Designing an antibody Fv against a glyoxalase-like domain-containing protein

Target, a glyoxalase-like domain-containing protein from Mycobacteriales: MAGISARRVVVALDCPNARELAEFYASMLGWRIHDGENPDWVDVLPPEGESGALALACQTVPDFRAPTWPDGPVPTQVHLDFHVNSIADAEPTVLAAVARRHDHQPSQDGRFVVYLDPVGHPFCLCEE

Starting Fv, with VH and VL each numbered sequentially: VH: QVQLQESGPGLVKPSETLSLTCSISGVSSSNYFVSWIRQSPGKGLEWIGYIYTTGIAFYNPSLKSRLTISVDTSKNQFSLKITSVTAADTAVYYCASSELYYGQQIEYWGQGTPVTVSS VL: EIVLTQSPATLSVSPGGRASLSCRASQSVLFFLSWYQQKPGQAPRLVIYGTSNRATDISPRFSGSRSGTDFNLTISRMQSGDFAVYFCQQVFRGTATFGQGTKLEIK

Here is the predicted structure of the unmutated complex.
């Protein structure tokens, strides 16, 4: 059964300032920033020479409101999971990139940890 | 409503260890950090290091070989030790923290505690 | 090591005037730069974080901006409570360093 032939999937994150949030993800991941002609859209691409179908982007939206999770009026609908070899080894880099550990941690055995990016999007580090 | 208070001896002899404690209250988050900063006459503000409640710490490289920063989360107490002190360690010492989304920006400061290194 | 260089060292401004304070980073700190105000005998107070965001209860007369590694704090319509020492601070890649300060004094 065939699907569409997509050359790339881009996950776009809404935020107050596209460049600033893109700089966070580029710093945390060691990825590259690509600026186009629209300053309200900034791509975050994997390192040059690495193949991959996934990229991130940050989009400036007016009246941005951070998701609330696990409860509240702005439910999160989509989030990012980053699979790493060791959360303990990765966490100092995540914090140094100016992310924040979330107060609510549903994993009882530490198999994943929830963080907040600088504008309040939750994301996870997960161990394989 | 977050409050921080430094405590410890105000006078330390050269070559000995400076030891300070910071008590913090009123923090709504269980995941926060405490930063240690000092201010000496004529040198301005110098960050010493910061530590999260998880124990993850970041240190000023110029001080790192003499530093210990630790946390006791059951007491909301943070400790700073600087070994082998000299007159250059004379300063007002602050502990500080934040509840901002943007990581390590310092929102709340203690009142500061003066420490003099003198024989 | 990231060095923050503030200029001028001292700035004299008449009440009601406008002040512009500069902070230059020796290498990129992205937007992770904050400004603090310190009055004699007091701990510093956060004024601006993340380049341009005002801290709680800070007057709109305070604004921050960035051009590359050059950052500015602007204070319009200076009031008596604004005369103080101002420090910039970066918090990028697990470091946190301060500029040496700019004294803003009444002319």

All structures and outcomes here are computed predictions, and none has been tested in the laboratory.

1. Problem: VH Y102 rests against target P118, and VL F31 against target E20. What happens with VH Y102→K and VL F31→L together? Solution: Predicted affinity decreases, so the starting design remains the running best. The variant cannot be placed reliably on the target. Lost aromatic packing may be the cause, but neither substitution can be blamed individually.

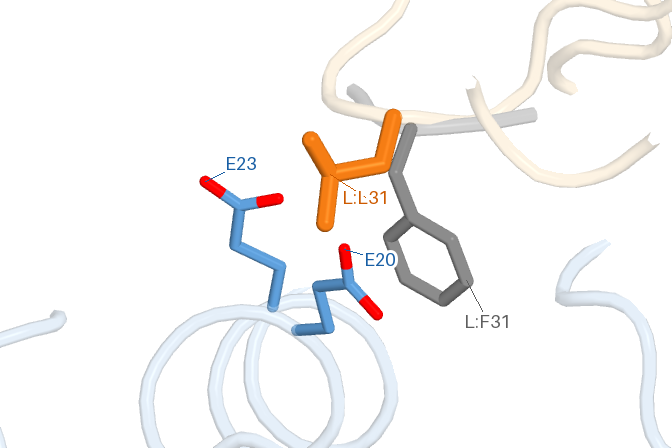
VL F31→L overlaid on the earlier pose, with the old side chain gray, the new one orange, and target E20 and E23 blue. Only one of the repeated predictions is pictured each time, with dashes for its possible hydrogen bonds; the description keeps to bonds found in a majority of the models.

2. Problem: VH I56 lies against target E91, P92 and L95. How does VH I56→N fare? Solution: The variant is predicted to bind more weakly and is dropped. Its pose is uncertain, but a polar amide probably suits the nonpolar proline and leucine less well than isoleucine does.

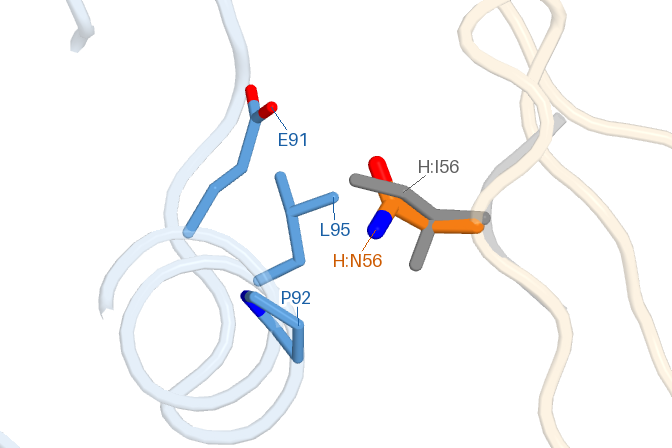
VH I56→N beside target E91, P92 and L95.

3. Problem: VH S29 hydrogen-bonds to target D103. What follows from VH S29→D? Solution: This is a predicted loss, and serine stays. No dependable pose emerges. Aspartate lacks serine's hydroxyl donor, and its negative charge would likely repel target D103.

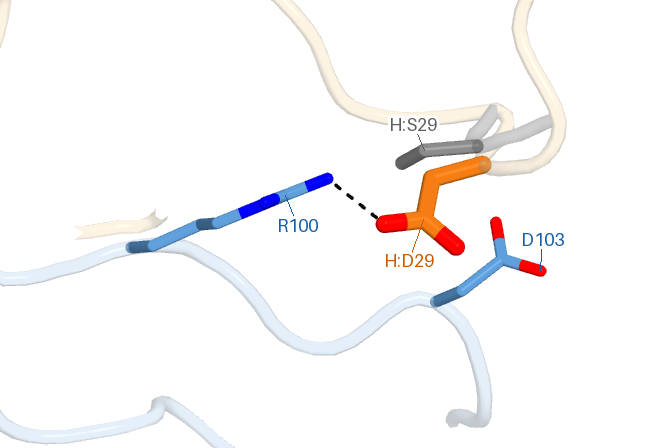
VH S29→D with target R100 and D103.

4. Problem: VH T54 touches target R101, while VH Q104 hydrogen-bonds to the backbone of target L95. What do VH T54→N and VH Q104→H do together? Solution: Predicted affinity increases, and both enter the running best. VH N54 now hydrogen-bonds to target E91, and VH H104 lies against target V98. Either the amide's new bond or the ring's packing could be responsible, since this round does not separate them.

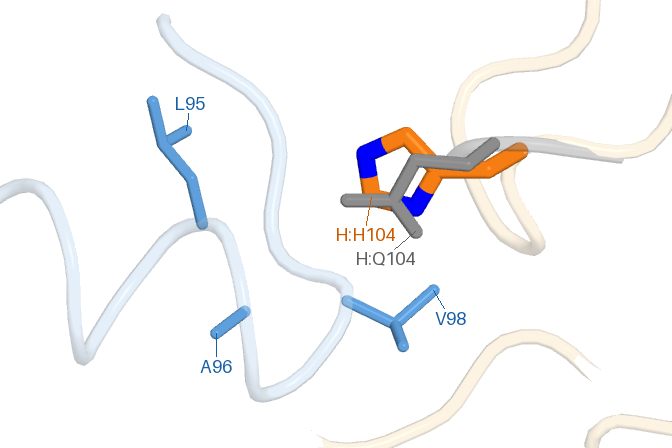
VH Q104→H with target L95, A96 and V98.

5. Problem: In the running best, VH Y101 contacts target P118, V119 and G120. What is the effect of VH Y101→Q? Solution: The substitution is predicted to improve binding and is kept. The pose shifts: VH Q101 meets target D103, VL F32 reaches target P118, and VH N31 hydrogen-bonds to the backbone of target R101. The backbones of VH S30 and N31 lose their bonds to target D103, and VH N31 loses its bond to the backbone of target H102. The benefit may come from this overall reseating more than from any single contact.

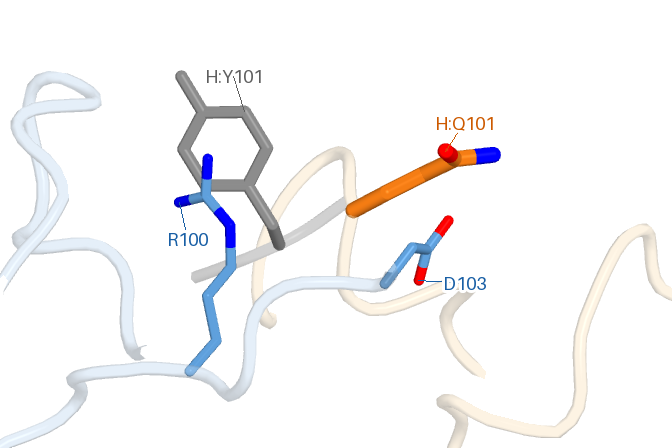
VH Y101→Q near target R100 and D103, with the old binder overlaid on the new pose.

6. Problem: VH N31 touches target R101 and hydrogen-bonds both to its backbone and to target D103. How does VH N31→E compare? Solution: The variant is predicted to bind more tightly and becomes the running best. VH E31 lies against target R101 and forms a salt bridge with it. The backbones of VH S30 and E31 bond to target D103, which VH Q101 no longer touches. Pairing a negative side chain with the arginine is the likely advantage.

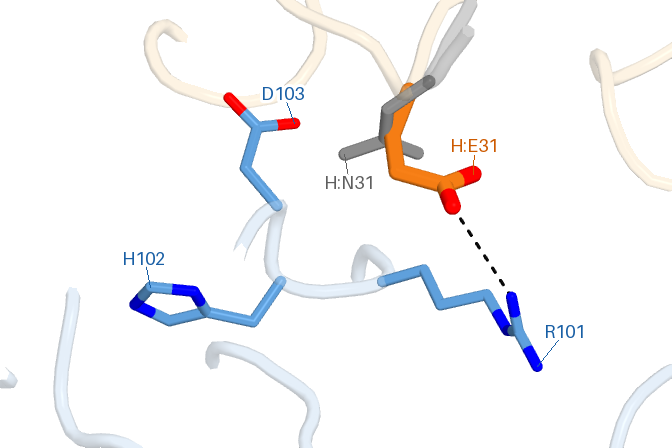
VH N31→E with target R101, H102 and D103.

7. Problem: VL F31 now sits against target E20 and P118. What does VL F31→Y do? Solution: Predicted affinity decreases sharply, so phenylalanine stays. The model does not settle on a pose. The added hydroxyl may crowd the site or become buried without a suitable partner.

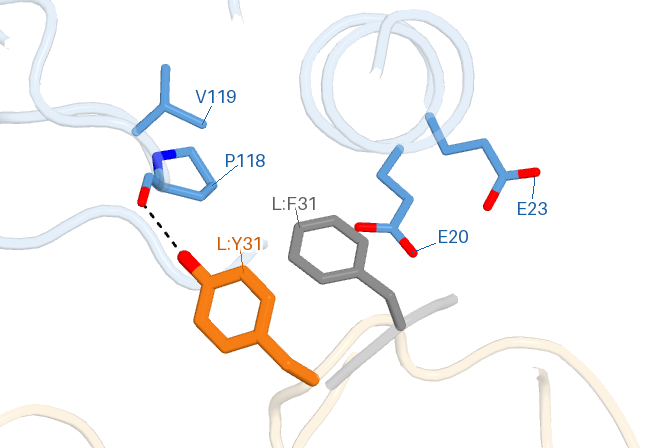
VL F31→Y with target E20, E23, P118 and V119.

8. Problem: VH Y52 sits against target L95. What does VH Y52→F do? Solution: It brings a predicted gain and is carried forward. VH F52 touches both L95 and R100 of the target. Target R100 also gains packing from VH F33 and a hydrogen bond from the VH G103 backbone. VH H104 bonds to the backbone of target L95, while VH F58 leaves target P92. Removing the hydroxyl plausibly lets the VH loops fit more closely around the arginine.

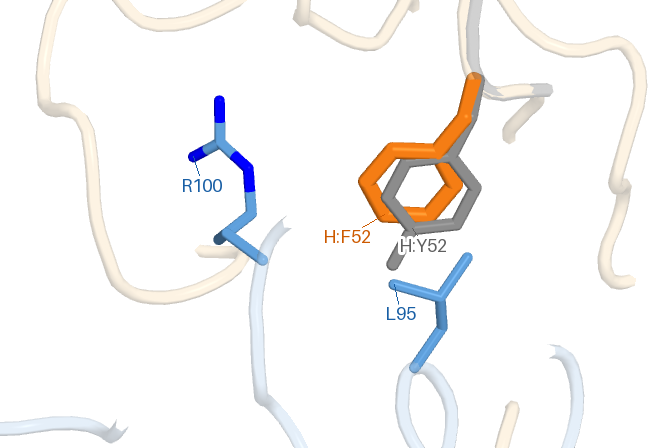
VH Y52→F with target L95 and R100.

9. Problem: VH F58 covers target L95 and A96. What comes of VH F58→R? Solution: The result is a large predicted loss, and the running best stands. There is no trustworthy pose to inspect, but a flexible, charged side chain is probably a poor replacement for a ring on this nonpolar patch.

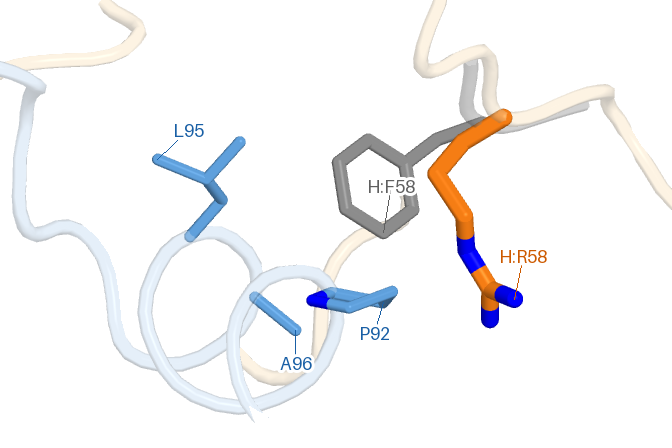
VH F58→R overlaid on the earlier pose, near target P92, L95 and A96.

10. Problem: VH I56 still contacts target E91, P92 and L95. How does the design respond to VH I56→K? Solution: It is predicted to bind far more weakly, so isoleucine is retained. The new contacts are uncertain. Although lysine could in principle pair with target E91, this result and that of asparagine in round 2 suggest that the position needs hydrophobic packing.

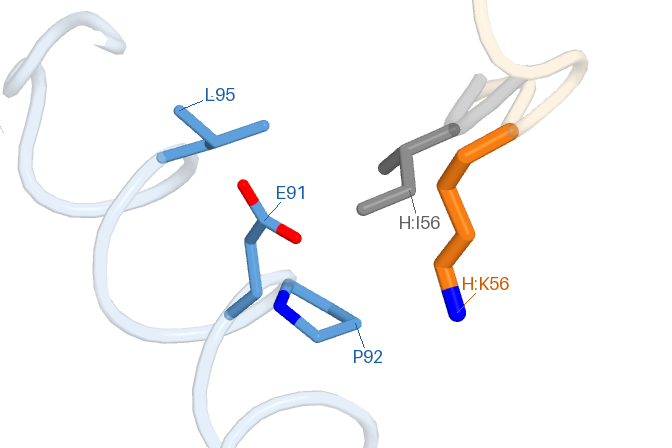
VH I56→K overlaid on the earlier pose, near target E91, P92 and L95.

11. Problem: The backbone of VH G103 hydrogen-bonds to target R100. What happens with VH G103→Y? Solution: The substitution is predicted to impair binding severely and is discarded. That bond survives, and VH F58 regains target P92. However, VH E31 loses a backbone bond to target R100, and VH H104 loses both its hydrogen bond and its packing with target L95. A bulky ring in place of glycine seems to disturb the surrounding contacts.

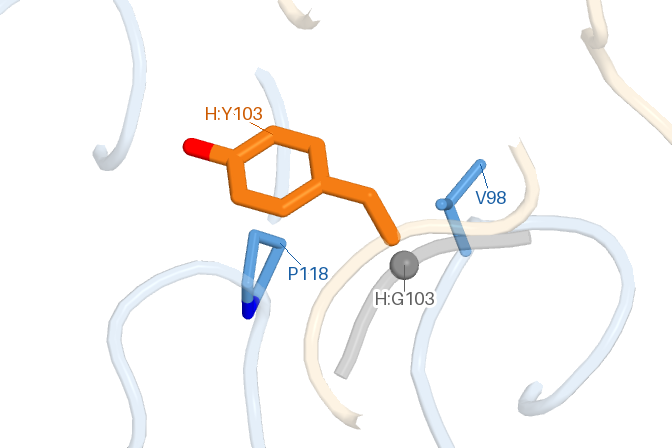
VH G103→Y with target V98 and P118.

12. Problem: The VH L100 backbone hydrogen-bonds to target R100, and VL R93 shares a backbone-to-backbone bond with target A96. How do VH L100→Y and VL R93→K fare together? Solution: Predicted affinity decreases greatly, and neither is kept. VH Y100 contacts target E91, L95 and R101, bonding backbone to backbone with the last. VL K93 only grazes target E23, S27, A96 and V98. VH S30 loses a bond to target D103, and VH H104 its packing against target L95. The new contacts apparently fail to make up for the old ones, though either substitution could be responsible.

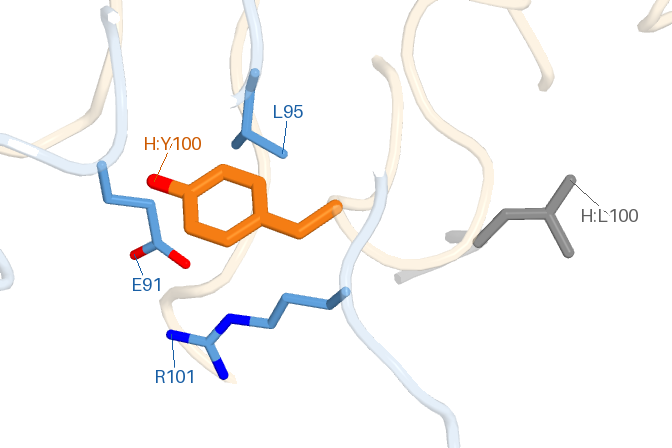
VH L100→Y near target E91, L95 and R101, with the old binder overlaid on the new pose.

13. Problem: VL F32 rests on target V98 and P118. What is the effect of VL F32→I? Solution: A large predicted loss leaves the running best unchanged. Isoleucine touches the same residues, but the pose shifts. VH F52 and F58 reach target P92 and VH N54 bonds to the backbone of target A88, while VH S29 and S30 lose their bonds to target D103. The flat ring may therefore help to orient the whole Fv.

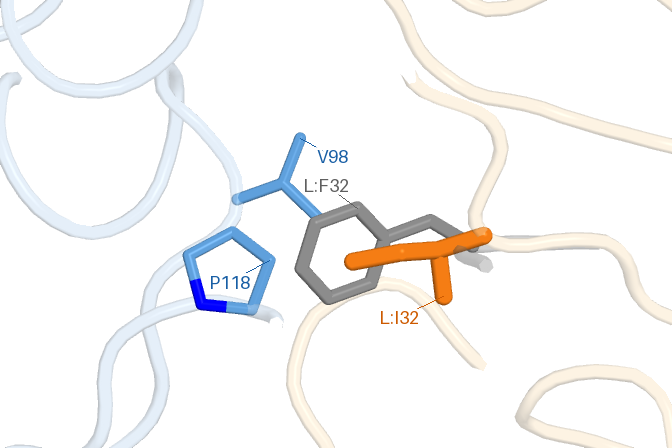
VL F32→I near target V98 and P118, with the old binder overlaid on the new pose.

14. Problem: VH H104 hydrogen-bonds to the backbones of target L95 and A99 and touches target L95, V98 and R100. What follows from VH H104→W? Solution: The variant is predicted to bind much more weakly, and histidine stays. Its placement is unresolved. Tryptophan is probably too large for a site that accommodates glutamine or histidine.

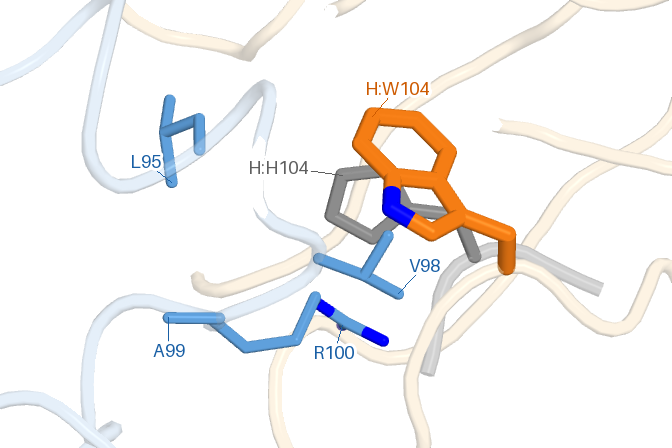
VH H104→W overlaid on the earlier pose, near target L95, V98, A99 and R100.

15. Problem: VH E31 forms a salt bridge with target R101, lies along target R101, H102 and D103, and bonds through its backbone to target R100. What does VH E31→G do? Solution: It is predicted to impair binding greatly, so glutamate remains. The pose cannot be established. Glycine removes both charge and side-chain packing and may loosen the loop, which fits the advantage of glutamate over asparagine in round 6.

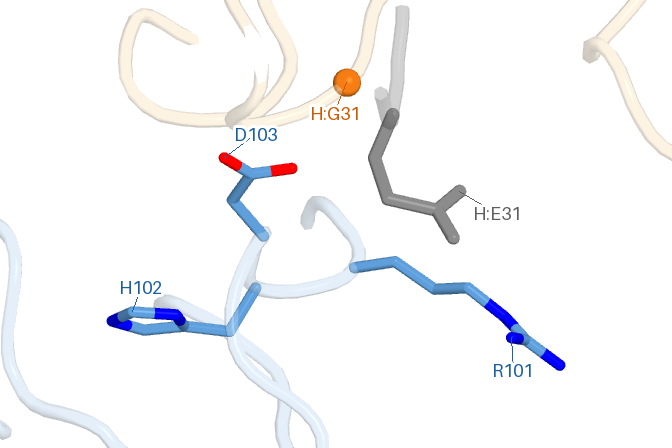
VH E31→G overlaid on the earlier pose, near target R101, H102 and D103.

The best design overall comes from round 8 and is predicted to bind far more tightly than the start, with a confidently modelled interface. It carries VH N31→E, Y52→F, T54→N, Y101→Q and Q104→H, with VL unchanged.

Final design: VH: QVQLQESGPGLVKPSETLSLTCSISGVSSSEYFVSWIRQSPGKGLEWIGYIFTNGIAFYNPSLKSRLTISVDTSKNQFSLKITSVTAADTAVYYCASSELQYGHQIEYWGQGTPVTVSS VL: EIVLTQSPATLSVSPGGRASLSCRASQSVLFFLSWYQQKPGQAPRLVIYGTSNRATDISPRFSGSRSGTDFNLTISRMQSGDFAVYFCQQVFRGTATFGQGTKLEIK

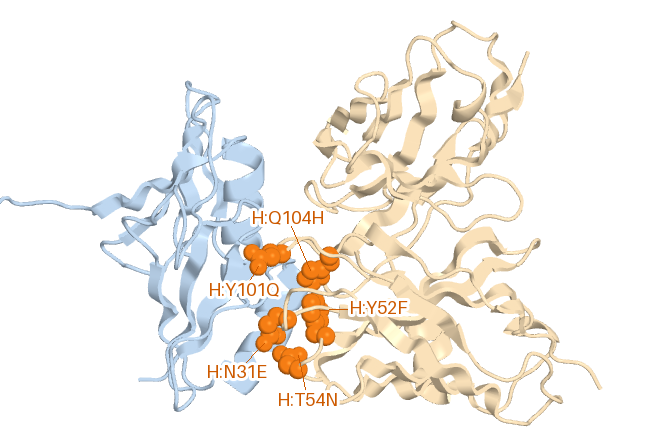
The final complex, with the target pale blue, the binder pale orange and the side chains that differ from the start as orange spheres.

What does this target want from a binder? Along the target loop from R100 to D103, the predictions favor an acidic side chain at VH 31 to pair with target R101, and small hydrogen-bond donors, VH S29 and S30, beside target D103. Target R100 is held by the rings of VH F33 and F52 and by backbone bonds from VH E31, L100 and G103.

On the target helix bearing P92, L95 and A96, they favor hydrophobic side chains at VH 52, 56 and 58. Modestly sized polar residues supply the nearby hydrogen bonds, VH N54 to target E91 and VH H104 to the target backbone, although their predicted gain is seen only as a pair. Around target P118 they favor phenylalanine at VL 31 and 32, with VH Y102 packing alongside.

The predictions argue against a negative charge at VH 29, polar or charged replacements at VH 56, arginine at VH 58, glycine at VH 31, and large rings at VH 103 or 104. Even conservative substitutions need care: phenylalanine is preferred to tyrosine at both VH 52 and VL 31, and isoleucine at VL 32 keeps its local contacts while distant ones are lost.